Mutating a nanobody against a Hint domain protein

Our starting design is a nanobody that is modelled lying across the strands of a Hedgehog/Intein (Hint) domain-containing protein from Pseudooceanicola marinus, held mainly by CDR2 and CDR3. All structures and binding effects here are computed, and none comes from an experiment.

The target: MHPEYAKSYPARNSSGARHAAVIPSDSTDLPVRPRALYVGTGGDLALRDAAGVVAIRRNVAAGTEIAFEAVRVMATGTTASDILAIW

The starting nanobody: EVQLVESGGGLVQPGGSLRLSCTASGMDISTQSVGWYRQAPGNQRELAATILRLGVLLYADSVKGRFTISRDKNTVYLQMNSLKPEDTAVYYCHLNALISPDSYVHYWGQGTQVTVSS

The predicted pose of the binder on its target:
Amino acid sequence: MHPEYAKSYPARNSSGARHAAVIPSDSTDLPVRPRALYVGTGGDLALRDAAGVVAIRRNVAAGTEIAFEAVRVMATGTTASDILAIW
Amino acid sequence: EVQLVESGGGLVQPGGSLRLSCTASGMDISTQSVGWYRQAPGNQRELAATILRLGVLLYADSVKGRFTISRDKNTVYLQMNSLKPEDTAVYYCHLNALISPDSYVHYWGQGTQVTVSS
């Protein structure tokens, strides 16, 4: 059992995840480290990780929820849109 | 083999309600991203509502307040209230499964027609 969920009251915290629209940027990190990214419109997705490595995920399908703690979604290399950060 | 079987579509008058069901087999969907997309003739398939793996409920702006997505075991539901002619579309059950690290697989149902017409 996840420690947060071990406290039955308030057991509703499993629905407390947050999300926000992402504006890809080559210079600005995401304001909060996400637990996942949701891609609303498919395309390539260029992500920078905590080690500063940028990798491009090509042809990410619309509706994909990527379990990745990206530090930044790069404008260069990203053609996907309607991206949400989820934390 | 993963399969998604939709039901509950039909013809309804404006202001009416329908409840769509999608039952999954071949995979436990309780911890996966699952929901509904819709496609009207001549349009691209668009999100209607989805439950993300982290528990976030996403709704298209056009359906907020009228549609409610829920899940019970391996069945996901879409309660559609206050239906409008603009909601006319084929509704597809969608599963985005994370089956191993960095392996995201998409499954689609065959679709169920919803027609809102006087």
């Amino acid at each position: 059992m996840h420690p947060e969920y071990a406290k039955s009251y308030p057991a509703r915290n499993s629905s407390g995840a947050r999300h926000a629209a992402v504006i890809p940027s080559d210079s600005t990190d995401l304001p909060v480290r996400p637990r996942a990214l949701y891609v609303g419109t498919g395309g390539d997705l260029a992500l920078r990780d905590a080690a500063g490595v940028v990798a491009i995920r090509r042809n990410v399908a619309a509706g994909t929820e990527i379990a990745f703690e990206a530090v930044r979604v790069m404008a260069t290399g990203t053609t996907a849109s309607d991206i949400l950060a989820i934390w | 083999e993963v399969q998604l079987v939709e039901s509950g579509g039909g013809l309804v008058q404006p202001g009416g309600s329908l409840r769509l069901s999608c039952t999954a087999s071949g995979m436990d969907i309780s911890t996966q991203s699952v929901g509904w997309y819709r496609q009207a003739p001549g349009n691209q398939r668009e999100l209607a509502a989805t439950i993300l793996r982290l528990g976030v409920l996403l709704y298209a702006d056009s359906v907020k307040g009228r549609f409610t997505i829920s899940r019970d075991k391996n069945t996901v539901y879409l309660q559609m209230n206050s239906l409008k002619p603009e909601d006319t579309a084929v509704y597809y059950c969608h599963l985005n499964a994370l089956i191993s690290p960095d392996s995201y697989v998409h499954y689609w149902g065959q679709g169920t027609q919803v027609t809102v017409s006087s």

We number sequentially along each chain, without an antibody scheme. In CDR2, Arg53 makes backbone hydrogen bonds and a salt bridge with the target's Glu65, while Leu52, Leu54, Val56 and Leu58 cover a patch that includes the target's His19, Tyr38, Leu84 and Ile86. In CDR3, His94, Asn96, Tyr104 and His106 follow the target from Ala61 to Ala67, and Asp102 pairs with its Arg57. The framework's Tyr37 hydrogen-bonds to the target's Tyr38. Each new design is compared with the best so far, which we call the working design.

We begin in CDR2 with R53D, which is predicted to bind far worse. Arginine pairs with the target's Glu65, whereas the aspartate variant yields no reliable pose. Putting a negative charge beside that glutamate probably turns attraction into repulsion.

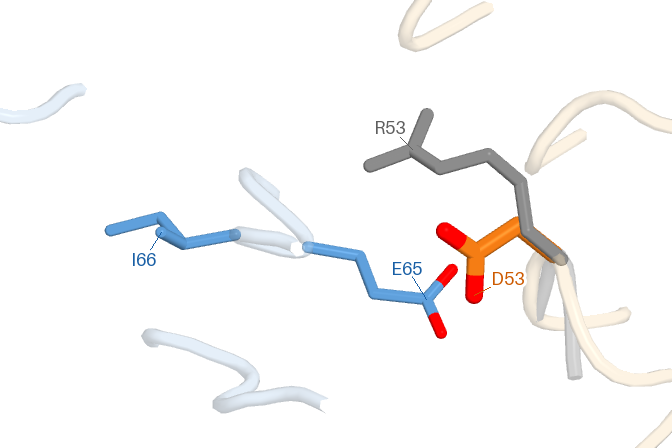
R53D laid onto the earlier pose near the target's Glu65 and Ile66, with the old side chain gray, the new one orange and target residues blue. Here and below, any dashes link polar atoms that lie close in one sampled model; the discussion ignores those that don't recur across predictions.

N96L, in CDR3, also ranks far worse. Asn96 hydrogen-bonds to the backbone of the target's Glu65. Leucine is similar in size but has no polar group to offer, which may be why the nanobody can no longer be placed with confidence.

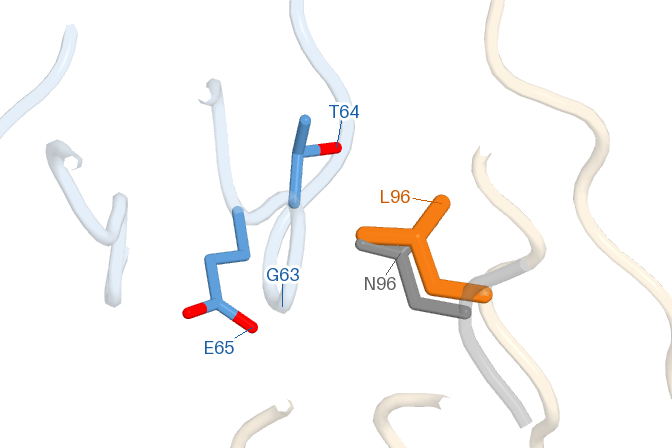
N96L beside the target's Gly63, Thr64 and Glu65.

The pair L54V/D102E is predicted to boost binding greatly. Leu54 rested against the target's Arg35 and Ile86. In the new, shifted pose, Val54 still touches Arg35 and makes backbone hydrogen bonds with Arg35 and Glu65, while the binder's Val56 trades the target's His19 for Ile86. Glu102 keeps the salt bridge to the target's Arg57. The shorter valine may let CDR2 settle closer, but we cannot divide the credit between the mutations. Both enter the working design.

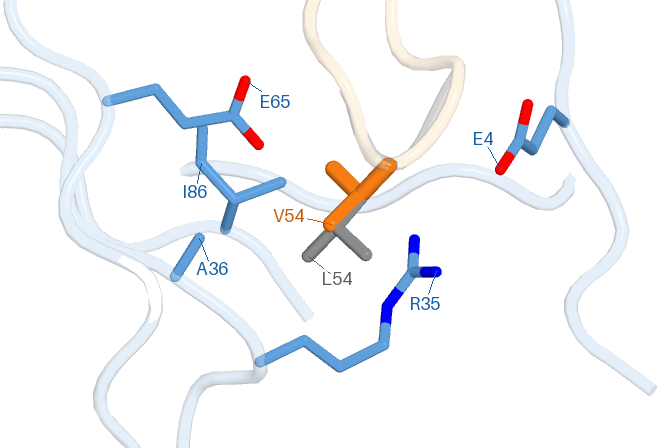
L54V, with the old binder laid onto the new pose, among the target's Glu4, Arg35, Ala36, Glu65 and Ile86.

With L52Y, the design ranks much worse. Leu52 nestles among the target's Tyr38, Glu65 and Ile86, and tyrosine leaves the binding mode uncertain. Its rigid ring may not fit the space that leucine fills.

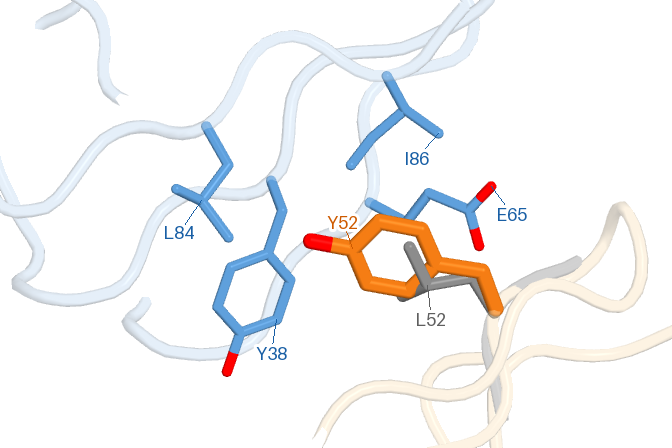
L52Y laid onto the earlier pose near the target's Tyr38, Glu65, Leu84 and Ile86.

In CDR1, S33R is predicted to diminish binding sharply. Ser33 only grazes the target's Glu65. An arginine could in principle pair with that acid, yet no dependable pose emerges, perhaps because it crowds a site that the binder's Arg53 already occupies.

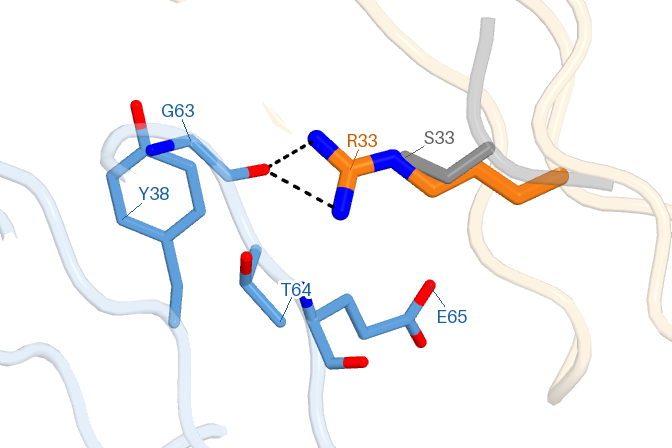
S33R near the target's Tyr38, Gly63, Thr64 and Glu65.

S33G/G55N ranks far worse as well. Gly33 loses serine's light touch on the target, and position 55 makes no lasting contact as either residue, but the pose moves. The binder's Arg53 loses its salt bridge to Glu65, His94 leaves the target's Gly63, and Asn96 switches its hydrogen bond from the backbone of Glu65 to that of Gly63. Either mutation might act by altering loop shape, since adding or removing glycine changes backbone freedom.

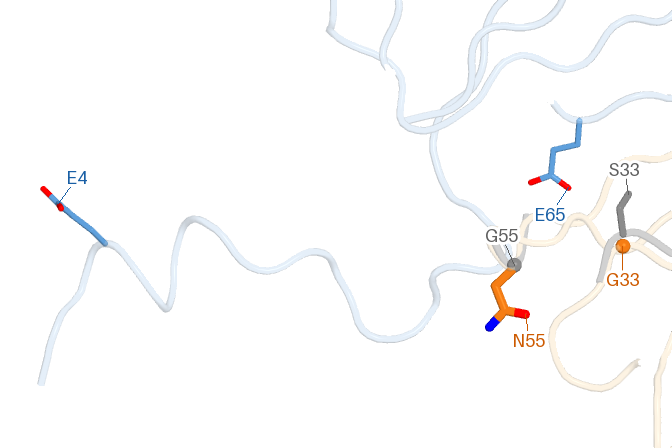
S33G/G55N with the target's Glu4 and Glu65.

Back in CDR2, V56A is predicted to bind much worse. Val56 lies against the target's Ala17 and Ile86, and with alanine the complex is poorly defined. A lone methyl group is probably too small to cover this nonpolar surface.

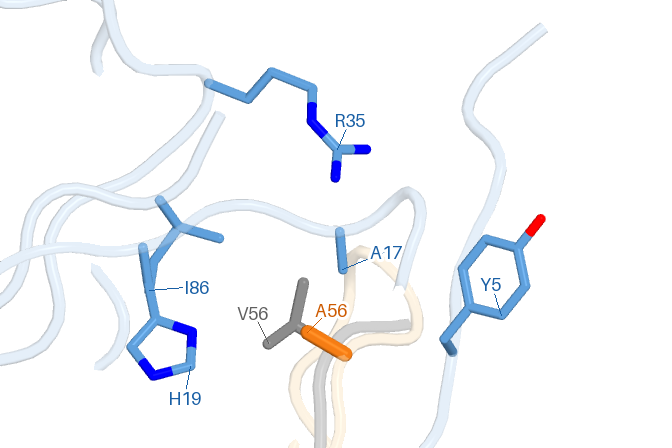
V56A laid onto the earlier pose near the target's Tyr5, Ala17, His19, Arg35 and Ile86.

For L52M/G55N, the prediction is a large drop in binding. Methionine is nonpolar, but lacks the branched shape that Leu52 presents to the target's Tyr38, Glu65 and Ile86, and Asn55 replaces a glycine with no regular target contact. No trustworthy pose results, and either mutation could be responsible.

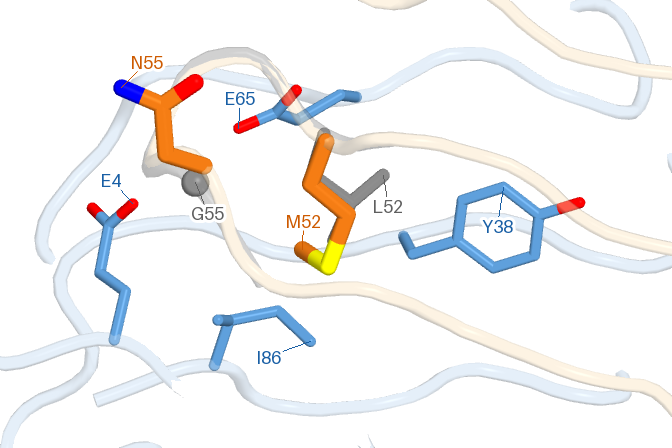
L52M/G55N laid onto the earlier pose near the target's Glu4, Tyr38, Glu65 and Ile86.

L52K/L57M likewise ranks far worse, with no clear placement on the target. Lysine brings a charge to the spot where Leu52 meets the target's Tyr38 and Ile86, which could be costly even with Glu65 nearby. Leu57 has no persistent target contact, though its mutation may contribute too.

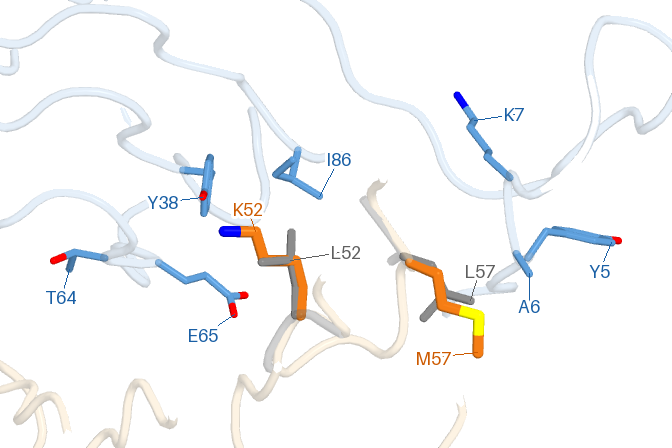
L52K/L57M laid onto the earlier pose near target residues including Tyr38, Glu65 and Ile86.

Next comes R53K/V54Y, predicted to bind far worse. Arg53 and Val54 tie CDR2 to the target's Glu65 and Arg35, and the variant finds no convincing pose. Lysine keeps the charge but loses arginine's flat hydrogen-bonding group, while tyrosine is far bulkier than valine. We cannot separate these effects.

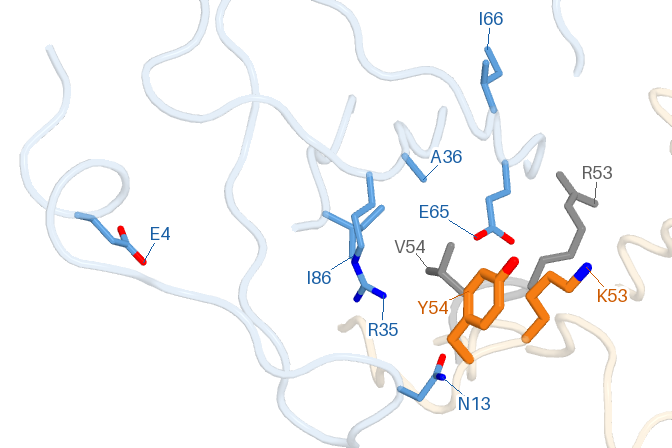
R53K/V54Y near target residues including Arg35, Ala36, Glu65 and Ile86.

N96F is predicted to diminish binding greatly. In the working design, Asn96 touches the target's Thr64 and hydrogen-bonds to the backbone of Glu65. Phenylalanine, like leucine, leaves the pose unresolved, which suggests that nonpolar bulk cannot replace that hydrogen bond.

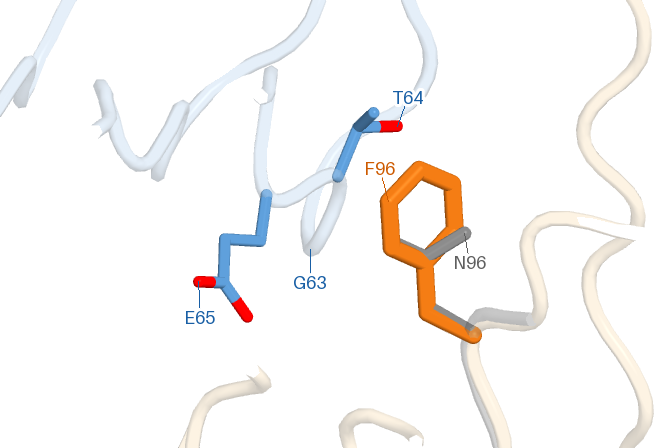
N96F laid onto the earlier pose near the target's Gly63, Thr64 and Glu65.

Further along CDR3, Y104E ranks better. Tyr104 lay over the target's Thr64, Glu65 and Ile66 and hydrogen-bonded to the backbone of Ala67. Of these, Glu104 keeps only Thr64, but it takes over the salt bridge to the target's Arg57 from Glu102. Position 104 may be the better place from which to reach that arginine. The working design now carries L54V/D102E/Y104E.

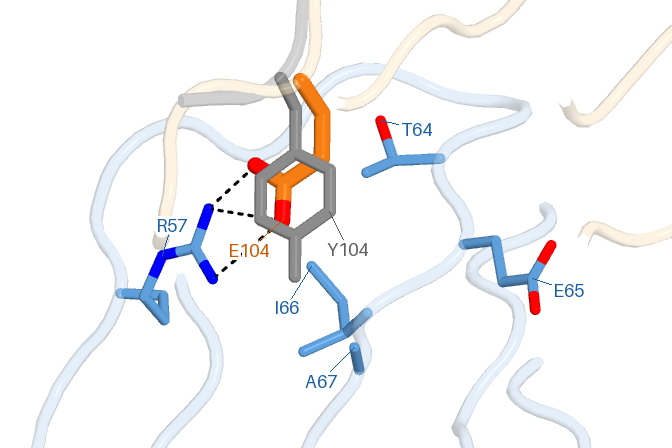
Y104E among the target's Arg57, Thr64, Glu65, Ile66 and Ala67.

On this background, V54N is predicted to bind much worse. Val54 leans on the target's Arg35 and makes backbone hydrogen bonds with Arg35 and Glu65. Asparagine could in principle keep such bonds, yet gives no secure pose, so valine's compact, nonpolar shape probably matters in positioning the loop.

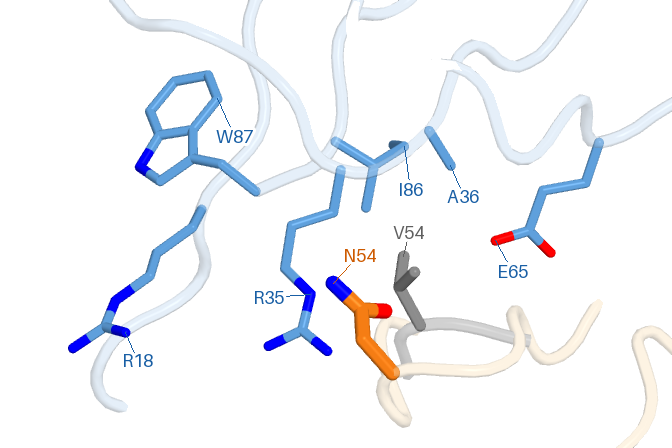
V54N near target residues including Arg35, Ala36, Glu65 and Ile86.

We return to L52Y, now in the updated working design, and again it ranks far worse. Leu52 here contacts the target's Glu65 and Ile86, and tyrosine once more leaves the complex unsettled. The change in CDR3 has apparently made no room for the ring.

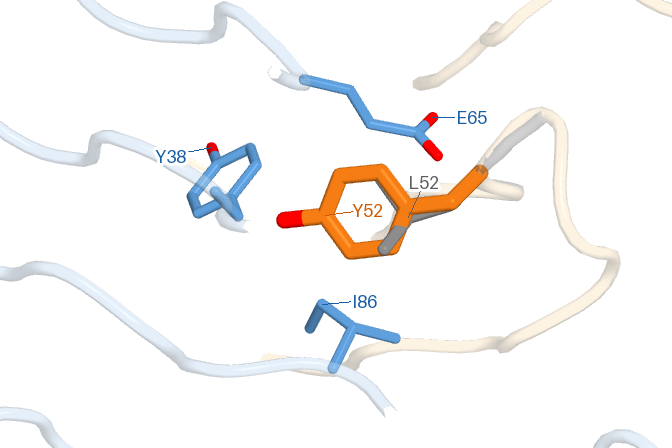
L52Y laid onto the earlier pose near the target's Tyr38, Glu65 and Ile86.

A steep fall in binding is predicted for E104A. Glu104 pairs with the target's Arg57 and touches Thr64; alanine has neither the charge nor the reach, and no firm pose is found. This suggests that Y104E helped through what glutamate supplies, beyond simply removing the tyrosine.

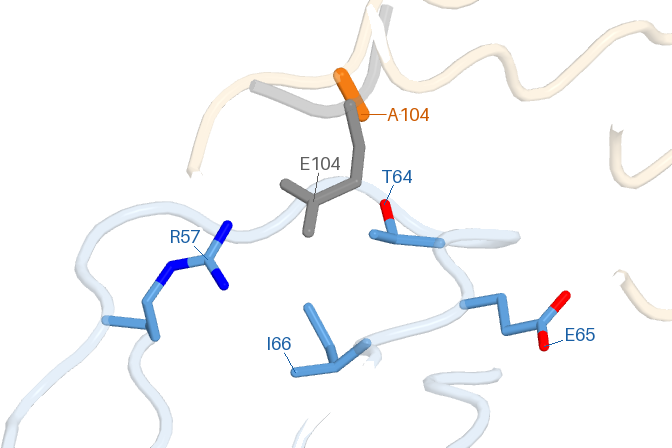
E104A laid onto the earlier pose near the target's Arg57, Thr64, Glu65 and Ile66.

L98F, also in CDR3, ranks much worse, and its placement is unreliable. Leu98 has no consistent contact with the target, so the contacts do not explain this result.

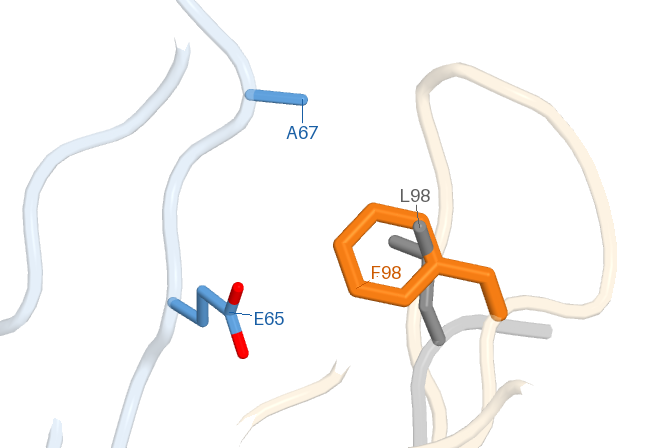
L98F near the target's Glu65 and Ala67.

With L58F, the nanobody is predicted to bind far worse. Leu58 in CDR2 sits among the target's His19, Tyr38 and Leu84. Phenylalanine is also hydrophobic, but produces no credible pose, perhaps because its broad ring fits poorly between those side chains.

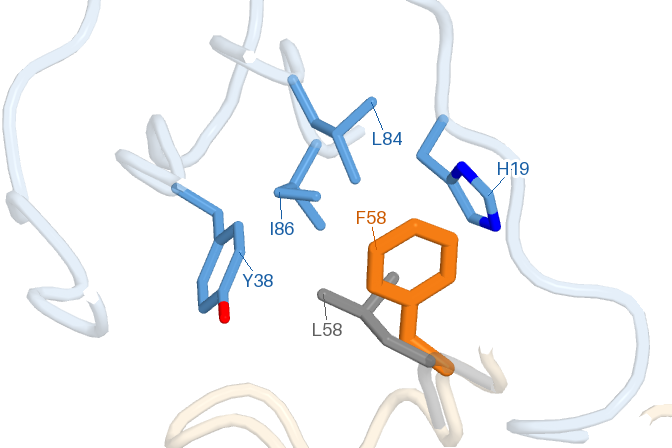
L58F laid onto the earlier pose near the target's His19, Tyr38, Leu84 and Ile86.

H106F, in CDR3, is predicted to diminish binding severely. His106 lies against the target's Ala61, Gly63 and Thr64 and hydrogen-bonds to Thr64. Phenylalanine keeps a ring but loses the nitrogens needed for that bond, a likely reason that the pose becomes doubtful.

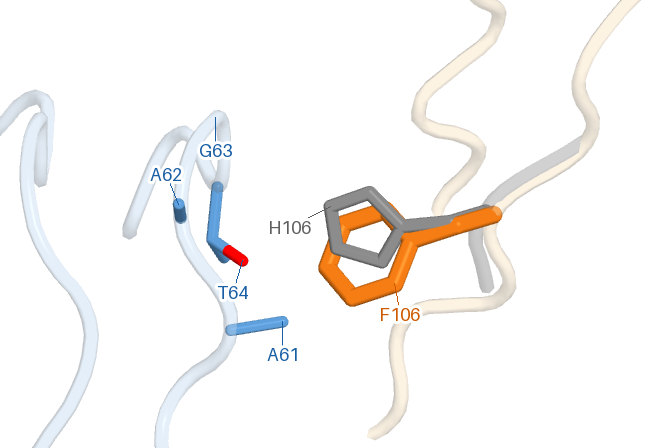
H106F laid onto the earlier pose near the target's Ala61, Ala62, Gly63 and Thr64.

The best design overall is therefore L54V/D102E/Y104E. It ranks far better than the start, although its predicted interface is only moderately confident.

Its sequence: EVQLVESGGGLVQPGGSLRLSCTASGMDISTQSVGWYRQAPGNQRELAATILRVGVLLYADSVKGRFTISRDKNTVYLQMNSLKPEDTAVYYCHLNALISPESEVHYWGQGTQVTVSS

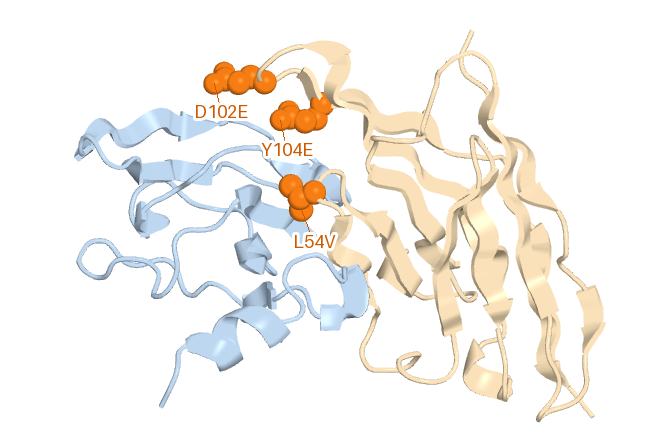
The final complex, with the target pale blue, the binder pale orange and the side chains that differ from the start as orange spheres.

So what does this target want? In CDR2, the predictions favor aliphatic side chains of the right size: Leu52 and Val56 against the target's Ile86, Val54 against its Arg35, and Leu58 among its His19, Tyr38 and Leu84. They favor keeping Arg53, which in the final model holds the target's Glu65 through backbone hydrogen bonds and packing, without the original salt bridge. The framework's Tyr37 retains its hydrogen bond to the target's Tyr38.

In CDR3, they favor polar partners: Asn96 for the backbone of the target's Glu65, His106 for its Thr64, and Glu104 for its Arg57. Alongside these, the binder's Glu102 rests on Arg57 and His94 on Gly63.

The predictions argue against aromatic rings at binder positions 52 and 58, an acid at 53, asparagine at 54, trimming 56 or 104 to alanine, and nonpolar replacements at 96 and 106. They also counsel care at Ser33 and Leu98, where a larger side chain ranks far worse even though the original hardly engages the target.